# Reading the interface between a minibinder and an RNase H domain protein

The starting design is a 64-residue minibinder that lays two helices against its target, an RNase H type-1 domain-containing protein from Lacticaseibacillus. All structures here, and all gains or losses in binding, come from computation rather than experiment.

Target sequence: MLKLYTDAATKGNPGPSGAGILIVGHGEPVEQSVALPVMSNHQAEFRAAALGLEAVINQGWQDEQVTLITDSQIVVDALDKQYAKHFAAEVTAIVQLADQIKLVIPTWRNDHSNRRAHELAQVGLHAAEKRLAN

Starting design: MSPGERRIAETRTRIVTFLKQYIEALKAQIAAAGGTSPAALEDKRQTQALLKQKQRLLAEELAQ

Co-folded model of the target and the binder:
Amino acid sequence: MLKLYTDAATKGNPGPSGAGILIVGHGEPVEQSVALPVMSNHQAEFRAAALGLEAVINQGWQDEQVTLITDSQIVVDALDKQYAKHFAAEVTAIVQLADQIKLVIPTWRNDHSNRRAHELAQVGLHAAEKRLAN
Amino acid sequence: MSPGERRIAETRTRIVTFLKQYIEALKAQIAAAGGTSPAALEDKRQTQALLKQKQRLLAEELAQ
């Protein structure tokens, strides 16, 4: 059983963005920071969830039960309902990734419980900001 | 049944299937949890709360 923490940071709405990913429960924690292009804050949260699910698959852990932990209620609702009206492409992407994994259980937790993923997202955001300045 | 009604019913069936899978997995996780440290007890409490949330969502879906 794995815990997958994801978070996004966006400067502006829309603006440069970063994703933070933490996977725990299979040996050493896996941590990733990803610079993202300009997007809305909700788009960035969906992208962070997608990148987190891809990381589980890339590690070869698709046979695990995964609890996806996010402070984005829109991501949790989209996975529970298999639908989000204004984010159809984003929902399709995360549903297709989740379908490759044995079981993905989405849950909401506040940012205090998601602090490391938030730190990783800030690193990704800073990298995205540097790309725009250059 | 109209094509629109069939699509709605198929989507609802998919949601119900996932929620039932979540509930069974969470019950099994709670049953296997035996640690007594403060961290283990908090994790079990969070898992129990998640189980109740998914049970409420299933009940809401079945009531439609």

On binder helix 1, R14, I15 and F18 sit by the target's K81 and Q82, while Y22, L26 and Q29 lie along target strands carrying Q65 and L103 to P106. On helix 2, D43, Q46, L50 and K54 meet the target's K3, R109, T107 and D80, respectively. Each variant makes one change to the working design, the best design up to that point.

## The target's strands and neighboring D80

Binder K54 forms a salt bridge with target D80 and a hydrogen bond to the backbone of target P106. What happens with K54S?

Result: The variant comes out far behind in the prediction, with no reliable placement on the target. Serine is uncharged and probably too short to reach either partner.

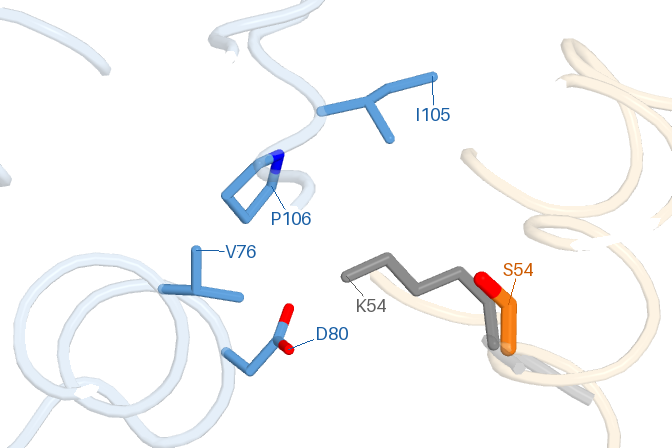
K54S, laid onto the earlier design's pose near target D80 and P106, with the old side chain gray, the new one orange and target residues blue. Here and below, any dashes link polar atoms that lie close in one sampled model; only those that persist from model to model count as bonds in the text.

Binder L26 rests against I105 on a target strand. How does the larger, aromatic side chain of L26F fare?

Result: It falls behind in the prediction. F26 still meets I105, and binder Q21 gains contact with target L103, but binder Q29 loses its hydrogen bond to target Q65. The ring may nudge the helix out of position.

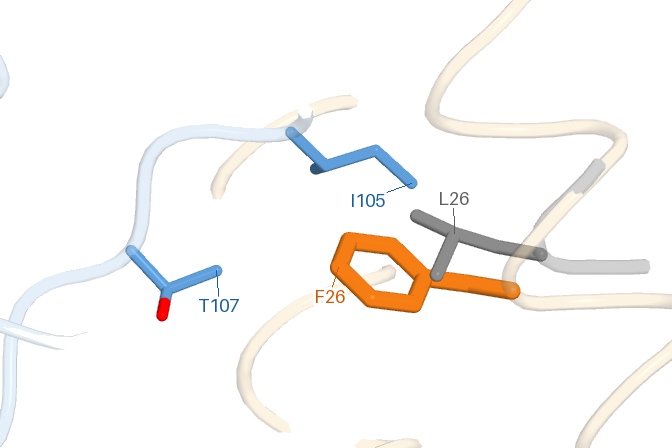
L26F beside target I105 and T107.

What does K54F do, putting a hydrophobic ring where lysine bonds to target D80 and P106?

Result: The prediction puts it far behind, and no dependable bound arrangement emerges. Phenylalanine offers neither a charge nor a side-chain hydrogen bond donor, which likely leaves those partners unsatisfied.

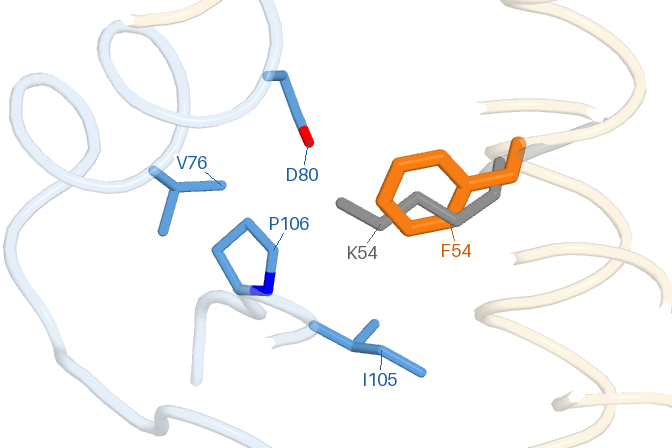
K54F, laid onto the earlier design's pose near target D80 and P106.

Binder L50 lies against target T107. What follows from enlarging it with L50F?

Result: This variant comes out behind. F50 touches target R109 as well as T107, yet the bond from binder Q29 to target Q65 disappears. Added bulk may shift how the binder sits across the strands.

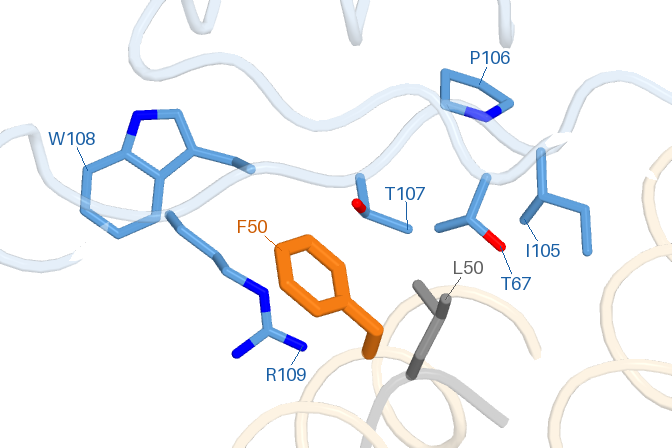
L50F with target T107, W108 and R109.

## Around target D80, K81 and Q82

Binder R14 lies against target Q82, hydrogen bonds to it, and forms a salt bridge with target D99. How does R14K, which keeps the positive charge, compare?

Result: It comes out ahead in the prediction, and R14K enters the working design. K14 keeps the Q82 interactions but lacks the salt bridge, so the contacts alone do not explain the gain.

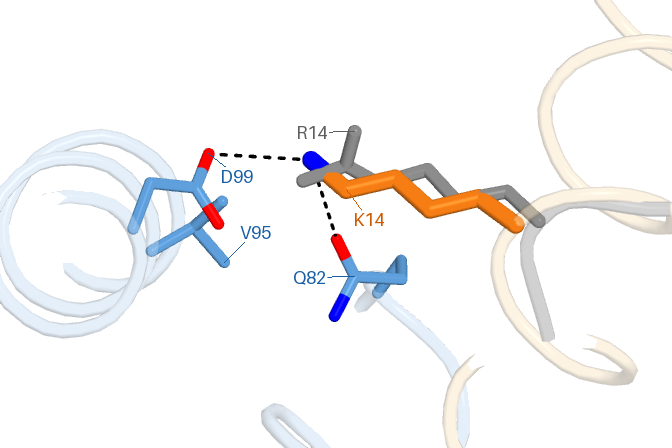
R14K near target Q82, V95 and D99.

In this working design, binder E61 makes a salt bridge with target K81. What is the effect of E61W?

Result: The variant lands far behind. W61 finds no lasting contact with the target, suggesting that the charge pair matters and a large ring cannot stand in for it.

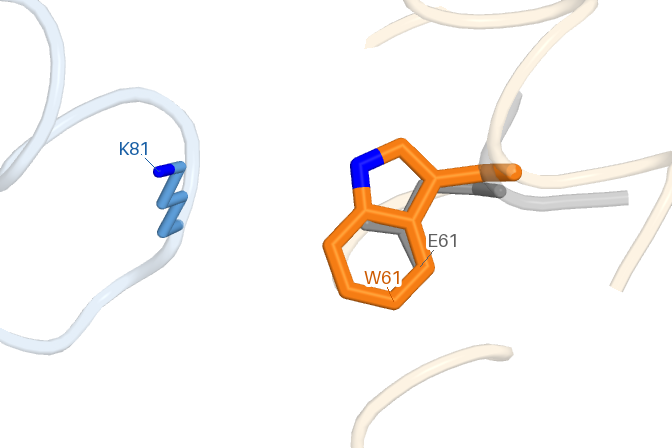
E61W beside target K81.

Tyrosine combines a ring with a hydroxyl group. How does K54Y fare in place of the lysine that links target D80 and P106?

Result: It comes out far behind in the prediction, without a trustworthy position on the target. Serine, phenylalanine and tyrosine all lack a positive charge on a long, flexible arm, which is probably what this site needs.

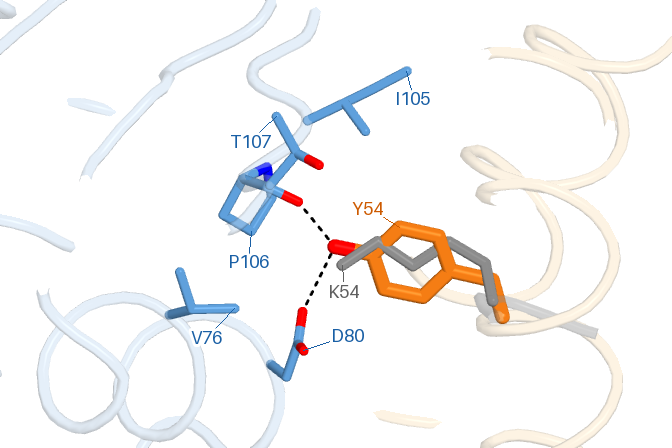
K54Y among target V76, D80 and P106.

## The patch at target M1 and Q65

Binder A25 only grazes target Q65, L103 and I105. What comes of adding a hydroxyl through A25S?

Result: The prediction is about level, and the working design keeps alanine. S25 hydrogen bonds to Q65 while binder Q29 stops doing so. The new bond appears simply to replace the old.

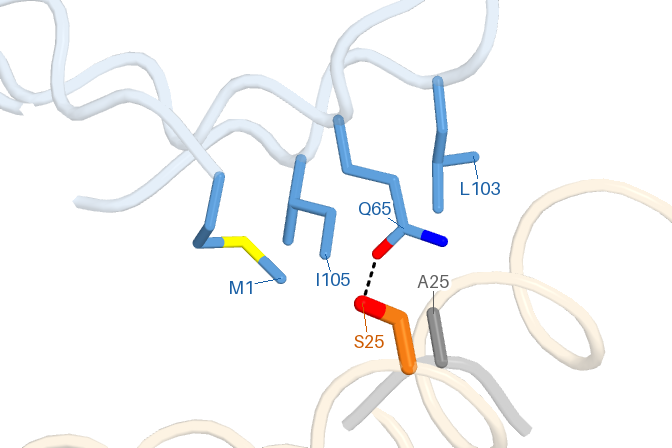
A25S near target Q65, L103 and I105.

Binder Q29 touches target M1 and hydrogen bonds to target Q65. Where does the nonpolar replacement Q29I rank?

Result: It ranks behind the working design. I29 keeps the M1 contact, but its side chain cannot hydrogen bond. Together with A25S, this suggests that Q65 benefits from a polar partner, whichever position supplies it.

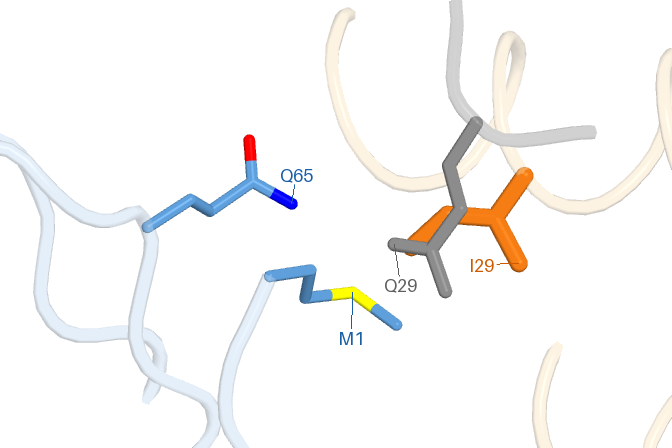
Q29I with target M1 and Q65.

## The target's Q82 loop and T107 strand

Binder K14 leans on target Q82 and hydrogen bonds to it. What if it becomes aromatic, through K14Y?

Result: The variant drops far behind in the prediction. Y14 holds no consistent target contact. The stiff ring may fit poorly here, and the change also removes a positive charge near target D99.

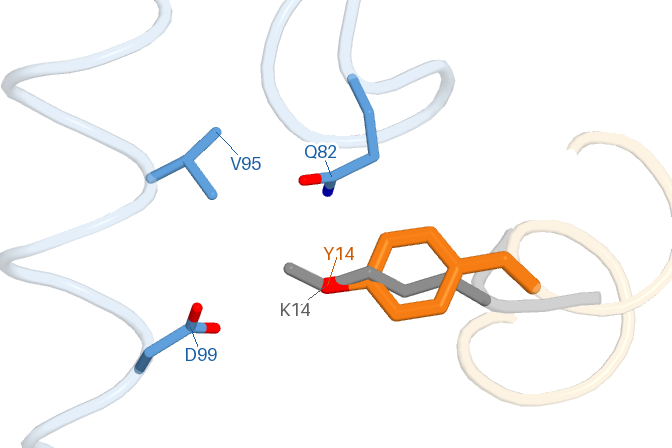
K14Y near target Q82, V95 and D99.

How does L50Y do, bringing a ring with a polar tip to the spot where leucine meets target T107?

Result: It comes out behind. Y50 stays against T107, but binder Q29 loses its bond to target Q65, just as with L50F. Both rings seem to disturb the fit some distance from the change.

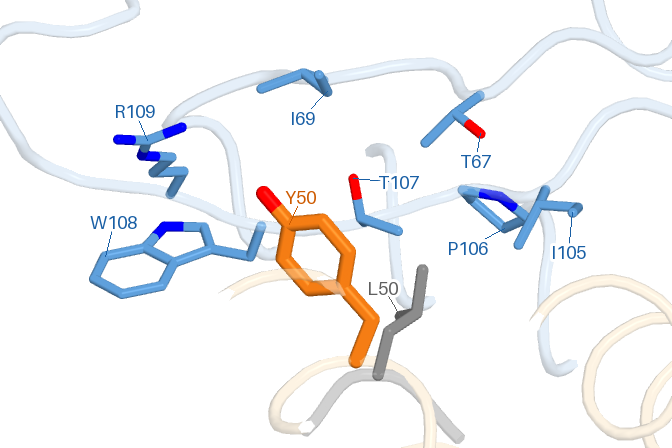
L50Y with target T67, T107 and R109.

Binder I15 nestles against target K81. What does I15Y make of that contact?

Result: The prediction leaves it far behind and cannot settle on how it docks. A compact hydrophobic group can lie along the carbon stem of a lysine, whereas tyrosine is probably too large for the space.

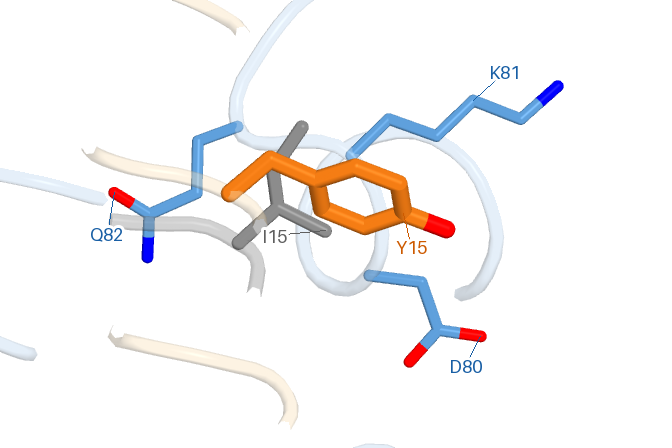
I15Y beside target D80, K81 and Q82.

Binder F18 presses its ring against target Q82. What happens when F18G removes the side chain altogether?

Result: The variant comes out ahead in the prediction, and F18G joins R14K in the working design. G18 has no persistent target contact. Since glycine usually destabilizes a helix, the gain suggests that the ring hinders the fit against this polar loop residue.

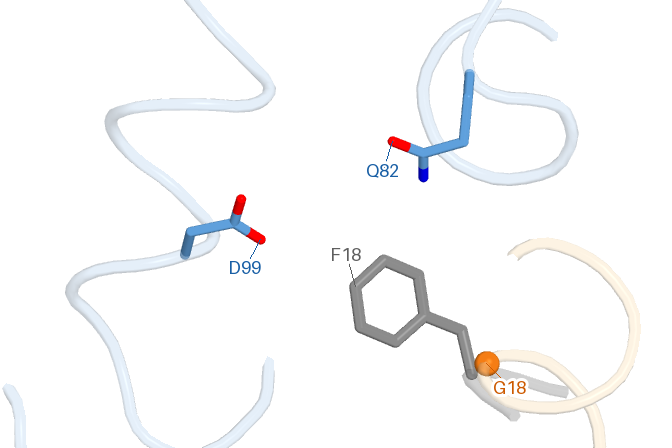
F18G near target Q82 and D99.

On helix 2, binder K52 makes no regular contact with the target. Does K52A alter the ranking?

Result: The two designs come out about even, so lysine stays. A52 also sits clear of the target, which likely explains why losing this lysine matters so much less than losing K54.

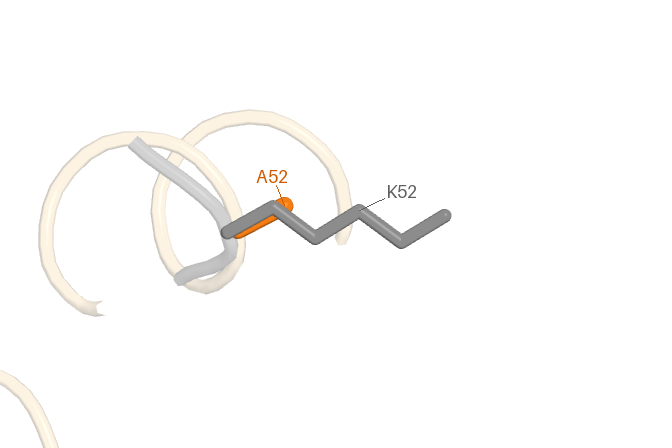
K52A, with no target residue close enough to be drawn.

Binder G18 has no side chain and no sustained hold on the target. How does G18N, adding a small polar amide, compare?

Result: It moves ahead in the prediction, and the working design takes N18. The asparagine only brushes target Q82, but binder K14 gains a salt bridge with target D99, and binder I15 now reaches Q82. Asparagine may help its neighbors settle against the loop without the crowding of a ring.

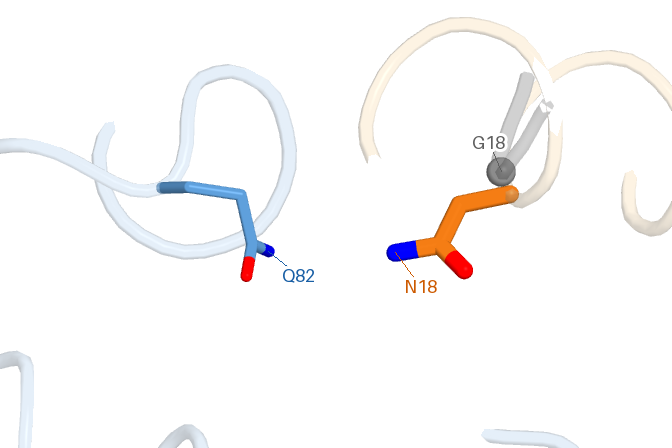
G18N beside target Q82.

Binder K14 now rests on target Q82 and pairs with target D99. What does shortening it with K14A do?

Result: The variant comes out far behind. A14 scarcely reaches Q82, the salt bridge is gone, and binder I15 also loses Q82. As K14Y suggests, this position probably needs both reach and positive charge.

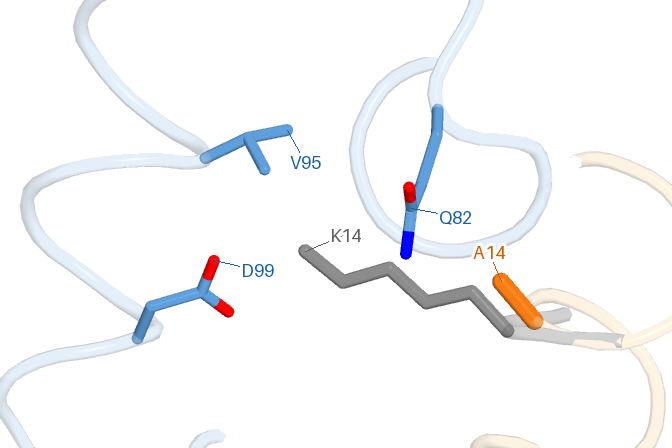
K14A near target Q82, V95 and D99.

Binder I15 now touches target K81 and Q82. Where does I15L, the same size but differently branched, end up?

Result: It ends up behind in the prediction. L15 meets target D80 and K81, and binder Q21 picks up target L103. However, binder K14 loses its salt bridge with target D99, and binder Y22 its hydrogen bond to the backbone of target V104. The altered branching may displace helix 1.

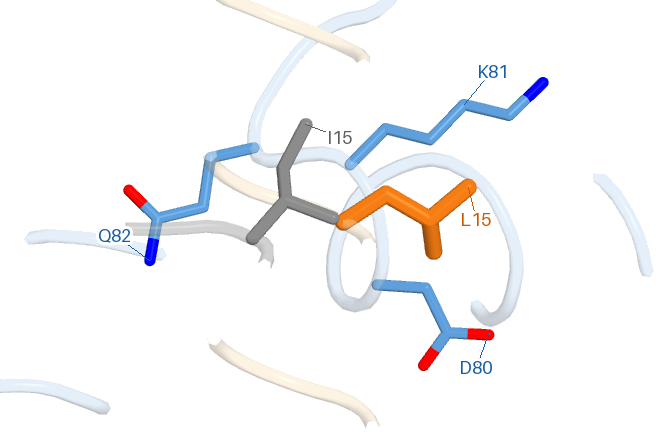
I15L with target D80, K81 and Q82.

What about L50S, which puts a small polar residue where leucine covers target T107?

Result: It runs about level, and L50 is retained. S50 only skims target T107 and W108. Binder Q21 and A25 gain contact with target L103 and I105, respectively, and binder Q29 hydrogen bonds to target T67. Meanwhile, binder Y22 and Q46 lose their hydrogen bonds to target V104 and R109. These gains and losses plausibly cancel.

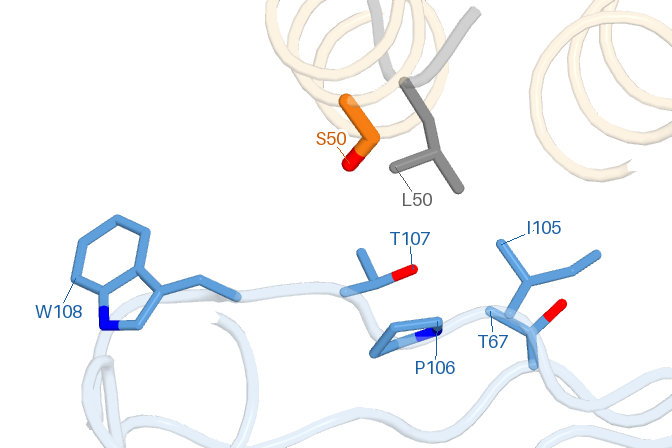
L50S near target T67, T107 and W108.

Binder Q53 sits next to K54 but has no stable target contact. What does Q53T bring?

Result: The prediction is essentially unchanged, and glutamine stays. T53 does not engage the target either, so this position seems to contribute little to the interface.

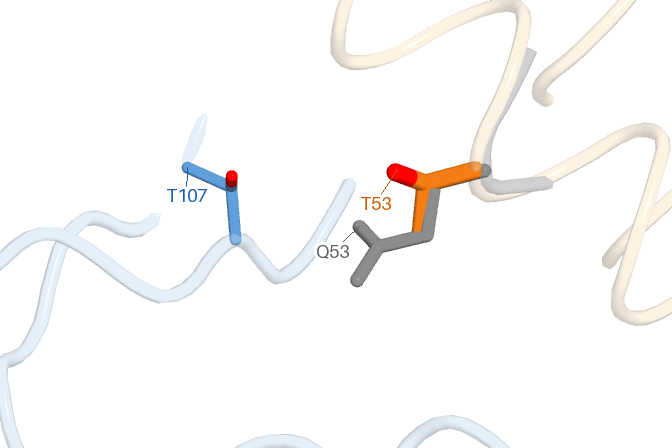
Q53T near target T107.

## The whole interface

The best design of the series carries R14K and F18N, the latter by way of glycine. It comes out far ahead of the start in the prediction, with a confidently modelled interface.

Final design: MSPGERRIAETRTKIVTNLKQYIEALKAQIAAAGGTSPAALEDKRQTQALLKQKQRLLAEELAQ

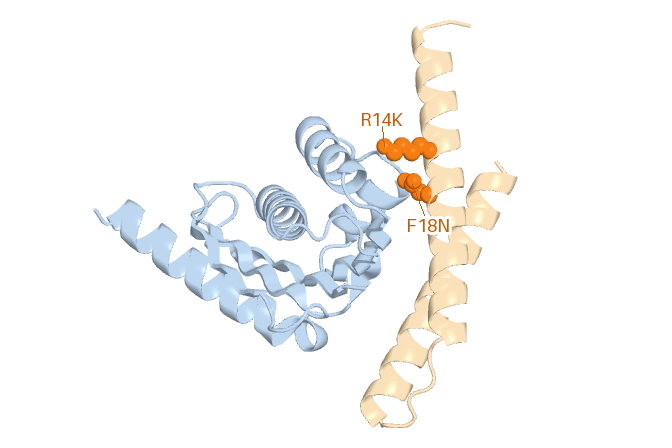
The final complex, with the target pale blue, the binder pale orange and side chains that differ from the start as orange spheres.

The predictions favor a binder that answers the target's charges: lysine at binder position 54 for target D80 and the P106 backbone, glutamate at 61 for target K81, and lysine at 14 for target Q82 and D99. Every uncharged replacement tried at these positions falls far behind. Beside the target's Q82 loop, the preference is for isoleucine at 15 and a small residue at 18, with asparagine the best of those tried.

Along the strands, the predictions favor leucine at binder position 26 and a hydrogen bond to target Q65, supplied here by Q29, while position 50 accepts leucine or serine. Binder Y22, D43 and Q46 also contact these strands in the model, though no variant tests them. The main things to avoid are giving up the charge pairs and placing aromatic bulk at binder positions 15, 18, 26 or 50, where smaller side chains are predicted to bind better.